Designing a minibinder against a DUF2383 domain-containing protein

The surface our binder covers is mostly helical, a stretch of exposed methionines with polar and charged side chains alongside. It belongs to a DUF2383 domain-containing protein from Eubacteriales. The binder has 63 residues and meets it with two helices.

Target sequence: MTTHPDTLNLLRETDLGVQMGLYTFDQLLDRIKDDRLKQIVTASRNDHRRLQGELRDLIKGYGSYEEDPSLMTKAMAWMTGNMKMSMDDSDQTAADIITRGCDMGTKTLYKYMNQYDHADLSVRDTARKLIAAEEDLEKQLHPFL

Starting binder: SRIIDRLTDRFYELEDEAKAVANKIKDGDGKNKKKLQKLLSKLAKQMYSTAMRVKKLREIERQ

Structure prediction before any mutation:
């Protein structure tokens, strides 16, 4: 079966986006103090884990393999997150980090969906699910800014 | 404080520049990679220094 390169490229970028989201949640959850904020972020982490599972199934179905985010990308996100929390160790800072990630993530994923416009519907639908999850998370975090 | 605000703005300016350099490294063809990595390291050091100044100033304000 011949798979269009757009399908594989969008699948890769969507999977990397989910992994970076999960990385961010894992770094911040233990630092969040407000119970409602922690519940919102925990629920979103669960949503991202479900999407990760869907993406792993798609990767296997296309005969591809999962890529880890680059060490440089993860190291930079870790360093900047820690620096921000050191500057102001507050739930407001945690919410700011997450919402900035949601903005960048959704903007980036829309660009990839336009660029890889021949990708199979299964991958495009999963990318839309990720966008929806991050837009919903951002809306829920507005009161904490 | 106006000093804390100015330093916070500088931190985010440095972060934007660092992200741009990181993207050039990721998207590039390997040319200038060593130069860009050195620049990224310099930006990270400036970010760290700026963040530590903000942290110390906020600790002083709380006392």
């Amino acid at each position: 079966m011949t798979t269009h390169p757009d399908t594989l490229n969008l699948l890769r970028e969507t999977d990397l986006g989910v992994q970076m989201g999960l990385y961010t949640f894992d770094q911040l959850l233990d630092r969040i103090k407000d119970d409602r904020l922690k519940q919102i972020v925990t629920a979103s982490r669960n949503d991202h884990r479900r999407l990760q599972g869907e993406l792993r199934d798609l990767i296997k179905g296309y005969g591809s393999y999962e890529e880890d985010p680059s060490l440089m990308t993860k190291a930079m996100a870790w360093m900047t997150g820690n620096m921000k929390m050191s500057m102001d160790d507050s739930d407001q800072t945690a919410a700011d980090i997450i919402t900035r990630g949601c903005d960048m993530g959704t903007k980036t994923l829309y660009k990839y969906m336009n660029q890889y416009d021949h990708a199979d519907l299964s991958v495009r639908d999963t990318a839309r699910k990720l966008i929806a999850a991050e837009e919903d998370l951002e809306k829920q975090l507005h009161p904490f800014l | 404080s106006r000093i804390i605000d100015r330093l916070t703005d500088r931190f985010y300016e440095l972060e934007d520049e660092a992200k741009a350099v990181a993207n050039k490294i990721k998207d590039g063809d390997g040319k200038n990679k060593k130069k860009l990595q050195k620049l990224l390291s310099k930006l990270a050091k400036q970010m760290y220094s700026t963040a530590m100044r903000v942290k110390k100033l906020r600790e002083i304000e709380r006392q």

On the binder's first helix, T8, F11, Y12 and E15 face the region around target T80, M83, K84 and M87, while A22 and I25 touch target M72. The second helix runs from L40, also beside target M72, to R58, beside target M87 and D88.

Every structure and outcome here is a computed prediction, untested by experiment. All changes are in the binder, and each mutant is built from and compared with the current lead, the best design so far.

Is complex formation favoured or disfavoured by A22->W + K55->Q?

Prediction: Strongly disfavoured. Binder A22 lay against target M72 and binder K55 against target S86, and the mutant has no reliable placement. Tryptophan may be too bulky for the alanine's space, but its effect cannot be separated from the glutamine's.

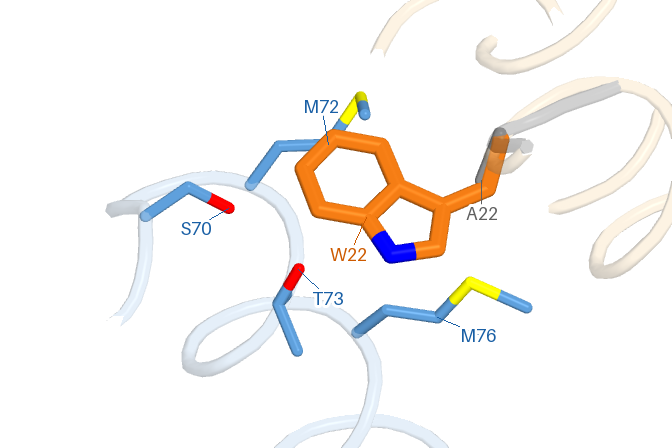
A22->W laid onto the earlier pose near target S70, M72, T73 and M76, with the old side chain gray, the new one orange and target residues blue. Each close-up shows one of several predicted models, with close polar atoms joined by dashes; the text counts only contacts that most of the models share.

Following A51->V, how does the binder compare with the current lead?

Prediction: It is expected to bind worse. Valine touches target M83 and M87, as alanine did. Elsewhere, binder E15 gains a hydrogen bond to target T80, and binder T8 loses contact with target M87. A branched side chain may fit less comfortably here and nudge the helices.

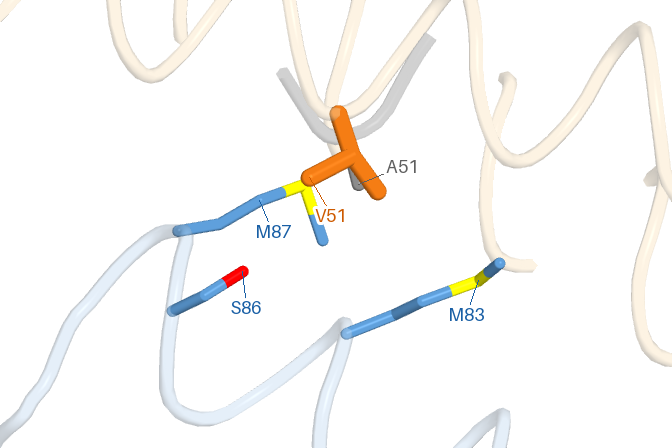
A51->V beside target M83, S86 and M87.

Is it correct to say that R58->V outperforms the current lead?

Prediction: No, it underperforms by a wide margin. The arginine hydrogen-bonded to the backbone of target M87 and rested against target D88. Valine is short and has no side-chain donor, which may explain why no dependable pose emerges.

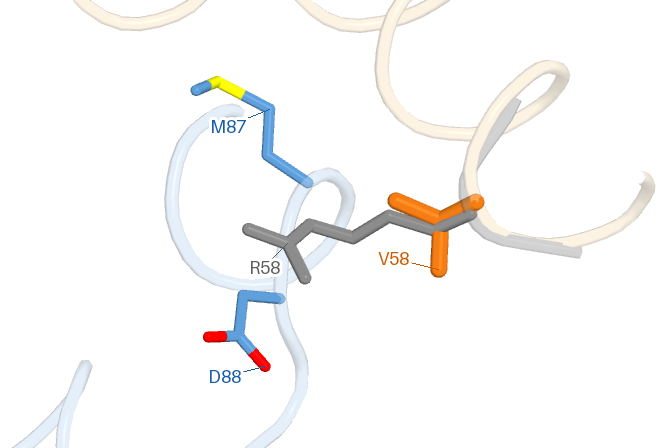
R58->V laid onto the earlier pose, with target M87 and D88.

Suppose we drop R2->I + T8->V from the panel. Would we miss a better binder?

Prediction: Yes, keep it; modelled binding improves, and this mutant becomes the current lead. Binder position 2 has no steady target contact before or after. Position 8 gives up its contact with target M87, and binder R58 stops touching target D88. The contacts do not explain the gain, and neither change can be credited alone.

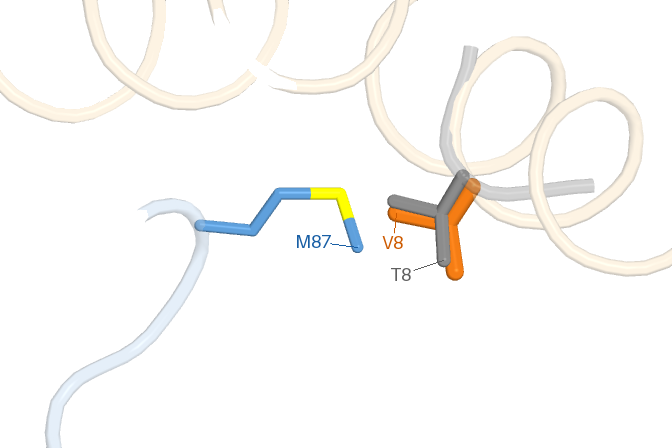
T8->V beside target M87.

Does Y12->W + L40->D favour or disfavour the complex?

Prediction: It heavily disfavours it. Binder Y12 lay against target K84 and R100 and hydrogen-bonded to target D96, while binder L40 met target M72. The mutant's position is uncertain. Losing the tyrosine hydroxyl could hurt, as could putting a negative charge beside a methionine.

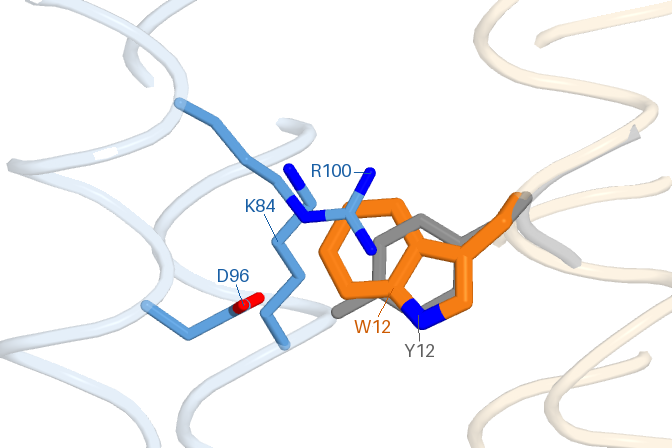
Y12->W laid onto the earlier pose, with target K84, D96 and R100.

After A51->S + K55->Q, how does binding compare with the current lead's?

Prediction: It is computed to be far worse. Binder A51 sat against target M83 and M87, and binder K55 against target S86; now no convincing arrangement appears. Serine's hydroxyl may suit the methionines poorly, although K55->Q has appeared in two large losses and could contribute to both.

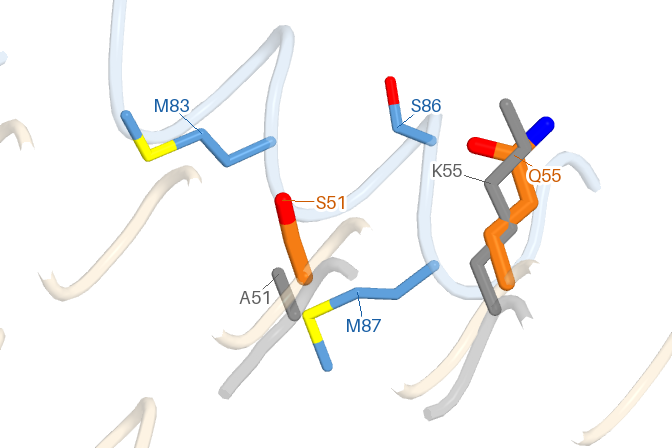
A51->S + K55->Q beside target M83, S86 and M87.

Can we say that Y12->W + A44->W outperforms the current lead?

Prediction: No, it falls far behind. Binder A44 only grazed target M83, whereas W44 reaches target M76 and M79. Binder W12 keeps target R100 but loses target K84 and the hydrogen bond to target D96. New hydrophobic contacts evidently need not make a better design, though either change could be responsible.

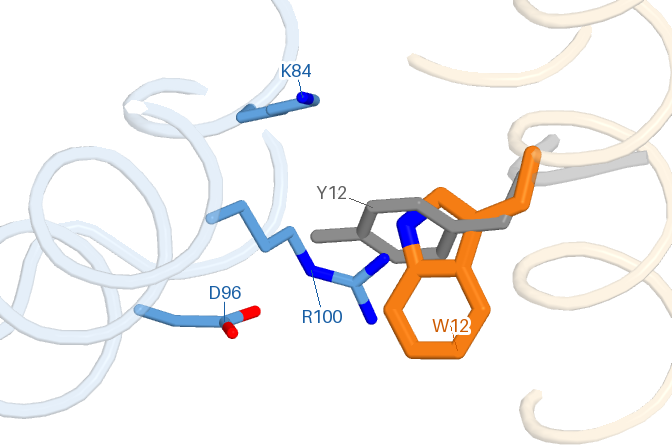
Y12->W beside target K84, D96 and R100.

Would leaving out Y12->R + R58->Y mean missing a better binder?

Prediction: No, drop it; predicted binding declines sharply. The mutant cannot be placed with confidence. Arginine at binder position 12 would bring positive charge toward target K84 and R100, and tyrosine at 58 may not reproduce the hydrogen bond to the target's M87 backbone.

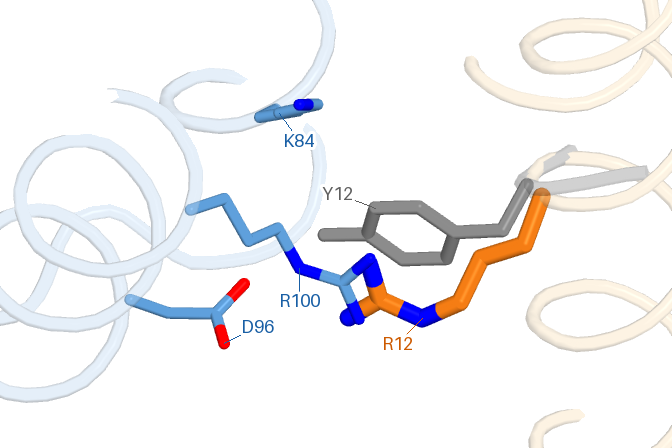
Y12->R laid onto the earlier pose, with target K84, D96 and R100.

Is complex formation helped or hindered by F11->E?

Prediction: Greatly hindered. The phenylalanine ring nestled against target M83, K84 and M87, and with glutamate no trustworthy pose remains. Despite the nearby lysine, this spot seems to call for a nonpolar group that can cover the methionines.

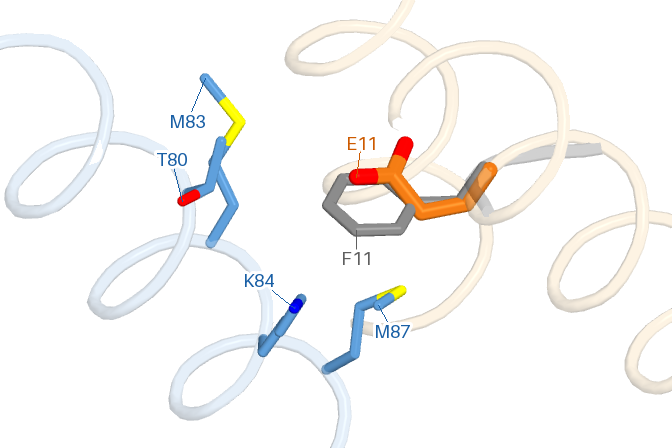
F11->E laid onto the earlier pose, with target T80, M83, K84 and M87.

With F11->Y, how does the binder measure up to the current lead?

Prediction: It is expected to bind far worse. The binder adopts a different pose, its ring leaving target M83, K84 and M87 for target L71, K74 and A75. Only a hydroxyl has been added, which suggests that the original site lacks either room or a partner for it.

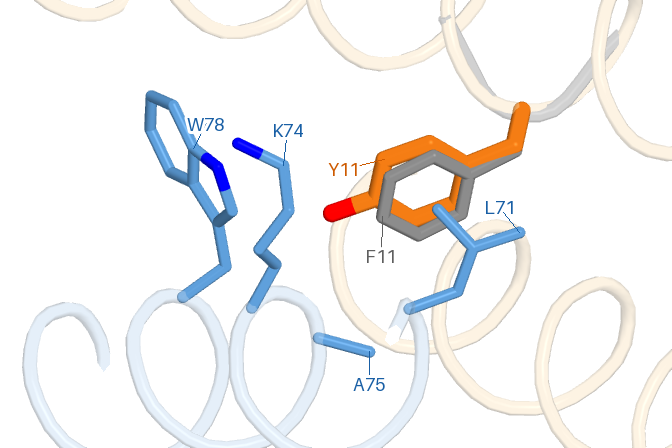
F11->Y with the old binder laid onto the new pose, beside target L71, K74, A75 and W78.

Is it true that A51->I + R58->L outperforms the current lead?

Prediction: No, it does much worse. There is no settled placement to inspect. Isoleucine may crowd target M83 and M87, and leucine cannot replace the arginine's hydrogen bond to the target backbone. Both readings agree with the earlier valine mutants at these positions.

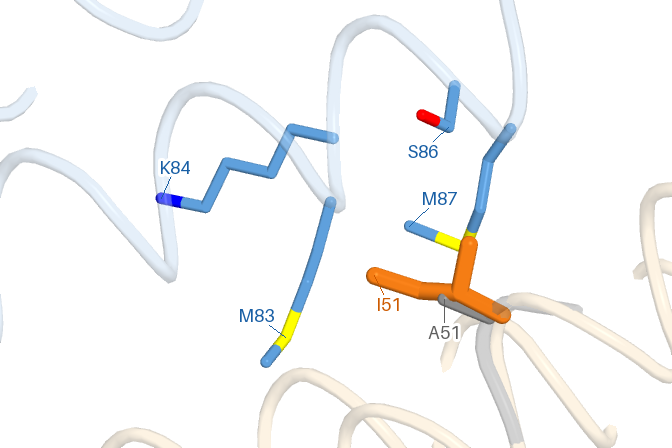
A51->I laid onto the earlier pose, with target M83, K84, S86 and M87.

If we set A51->Y aside, do we overlook a better binder?

Prediction: No; modelled binding falls steeply. A large ring replaces the methyl group that fitted against target M83 and M87, and the pose becomes unreliable. Every replacement tried at binder position 51 is larger than alanine, so limited space is a reasonable inference.

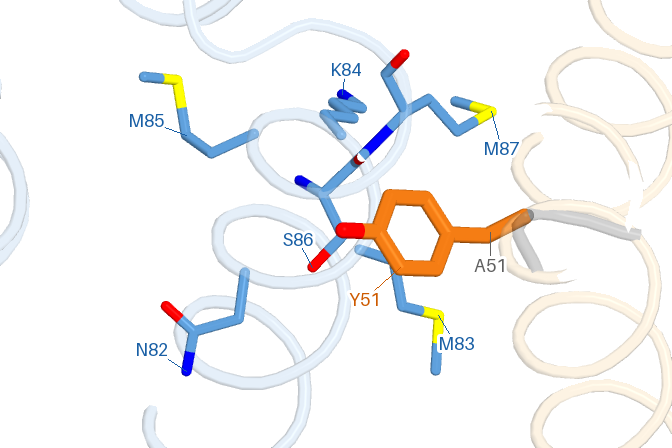
A51->Y laid onto the earlier pose, with target N82, M83, K84, M85, S86 and M87.

Is the complex favoured or disfavoured by K19->L?

Prediction: Favoured, and the change joins R2->I + T8->V in the current lead. Binder K19 only brushed target M76, and leucine makes no steady target contact, so the contacts offer no explanation. Leucine might stabilise the binder's helix, but that is conjecture.

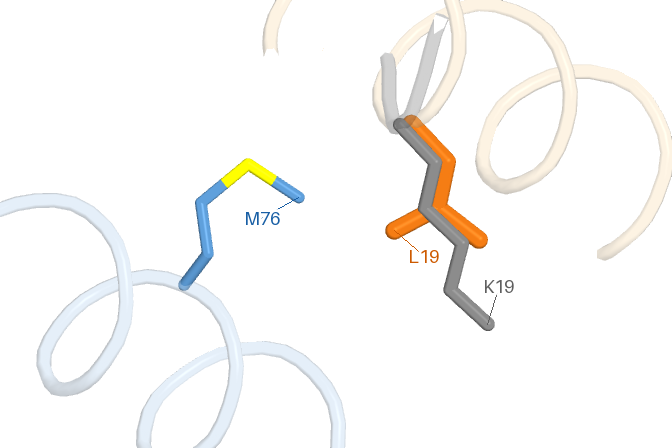
K19->L beside target M76.

Following E15->D + A44->V, where does the binder stand against the current lead?

Prediction: Its computed binding is far worse. Binder E15 formed a salt bridge with target K84, and binder A44 skimmed target M83. In the mutant's different pose, D15 pairs with target K74 and hydrogen-bonds to target W78, while V44 meets target W78 and M79. Aspartate may be too short for the original bridge, though valine could also drive the move.

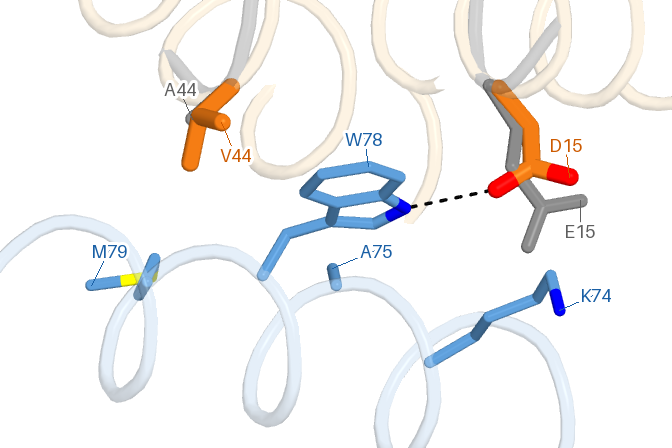
E15->D + A44->V with the old binder laid onto the new pose, beside target K74, A75, W78 and M79.

Would it be accurate to say that F11->Q + K55->T beats the current lead?

Prediction: No, it trails badly. No clear pose replaces the contacts of binder F11 with target M83, K84 and M87, or of binder K55 with target S86. Polar glutamine is probably a poor substitute for the ring, while threonine's share is unknown.

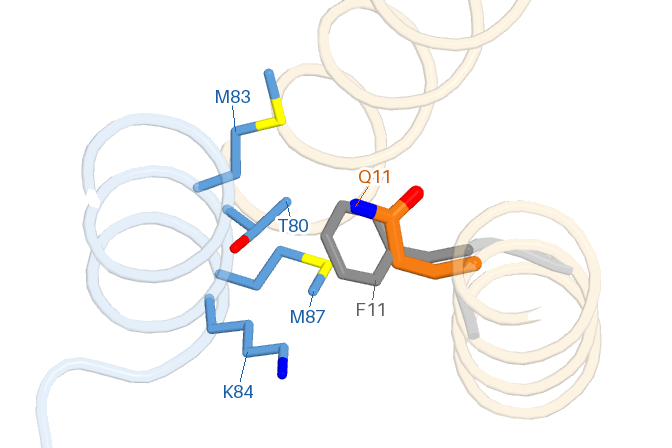
F11->Q laid onto the earlier pose, with target T80, M83, K84 and M87.

Suppose E15->D + A22->L comes off the panel. Have we lost a better binder?

Prediction: No; expected binding is much weaker. In the current lead, E15 bridges to target K84 and A22 lightly touches target M72; the mutant's placement is unresolved. Shortening the acid again accompanies a large loss, but leucine's added bulk could matter too.

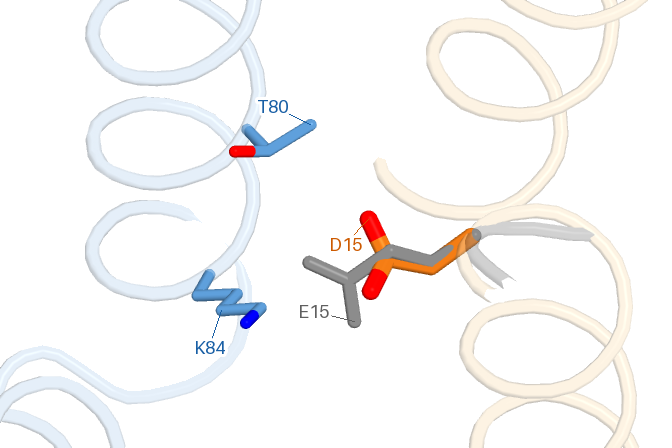
E15->D laid onto the earlier pose, with target T80 and K84.

Does M47->H make complex formation more or less favourable?

Prediction: Much less favourable. Binder M47 leaned on target T80, and the histidine mutant finds no well-defined position. A flexible, nonpolar chain may follow this surface better than a rigid, polar ring.

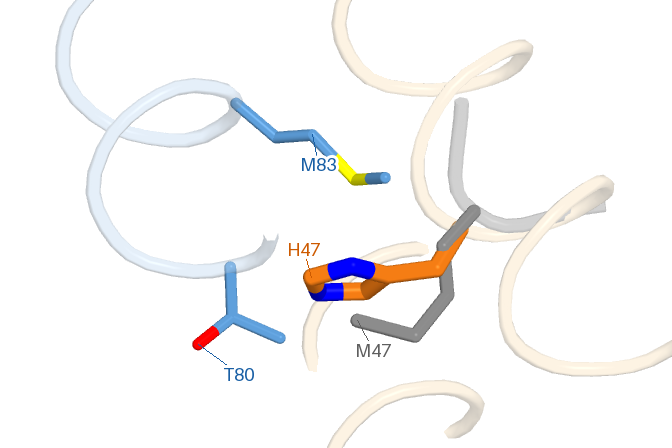
M47->H laid onto the earlier pose, with target T80 and M83.

How does F11->L + K26->Y compare with the current lead?

Prediction: It is modelled to bind far worse. Binder K26 had only glancing contact with target E13 and Y112, whereas binder F11 engaged target M83, K84 and M87. The mutant yields no reliable pose. Leucine may lack the ring's size and flatness, although the tyrosine cannot be ruled out.

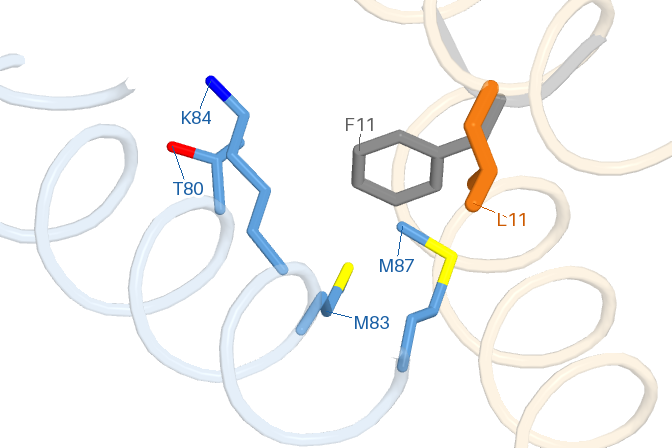
F11->L laid onto the earlier pose, with target T80, M83, K84 and M87.

Is it fair to say that Y12->H outperforms the current lead?

Prediction: No, it greatly underperforms. In this lead, Y12 rests against target K84 and R100, without its earlier hydrogen bond to target D96. Histidine scarcely reaches that lysine and arginine, suggesting that tyrosine's size and fit matter in their own right.

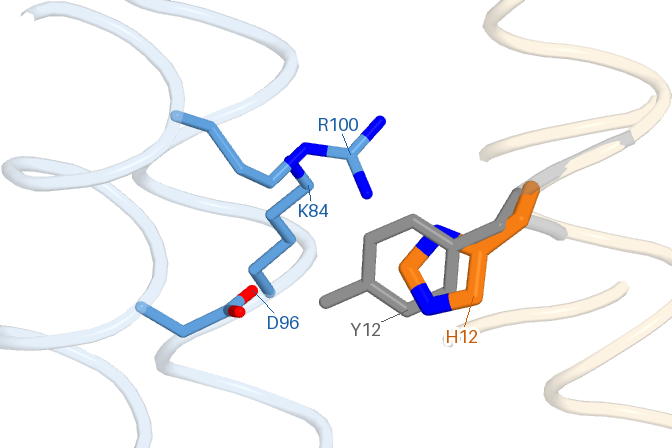
Y12->H beside target K84, D96 and R100.

The best design overall carries R2->I + T8->V + K19->L. It is predicted to bind far better than the start, with a confidently modelled interface.

Final binder: SIIIDRLVDRFYELEDEALAVANKIKDGDGKNKKKLQKLLSKLAKQMYSTAMRVKKLREIERQ

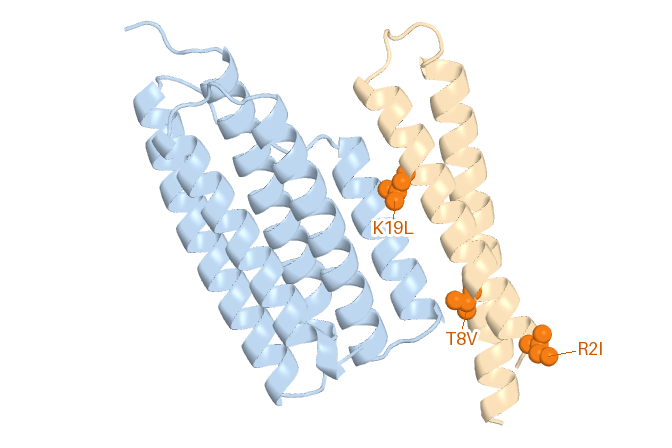
The whole final complex, with the target pale blue, the binder pale orange and the side chains that differ from the start as orange spheres.

So what does this target want? The predictions favour nonpolar cover for its methionines: a phenylalanine at binder position 11 and a small alanine at 51, both against target M83 and M87. They also favour tyrosine at 12 against target K84 and R100, and methionine at 47 against target T80. Among polar contacts, they favour arginine at 58 for the target's M87 backbone and, on evidence from paired changes only, glutamate at 15 for target K84.

The remaining modelled contacts were never tested singly. Binder I25 and L40 cover target M72, with L40 also reaching target M76, while binder Y48, V54 and K55 meet target M83, M87 and S86, respectively.

The predictions argue against polar groups at binder position 11, added bulk at 51, and swaps at 12, 47 or 58, even a seemingly mild exchange of one ring for another. They favour preserving this interface, with the gains coming from hydrophobic side chains that make no steady contact with the target.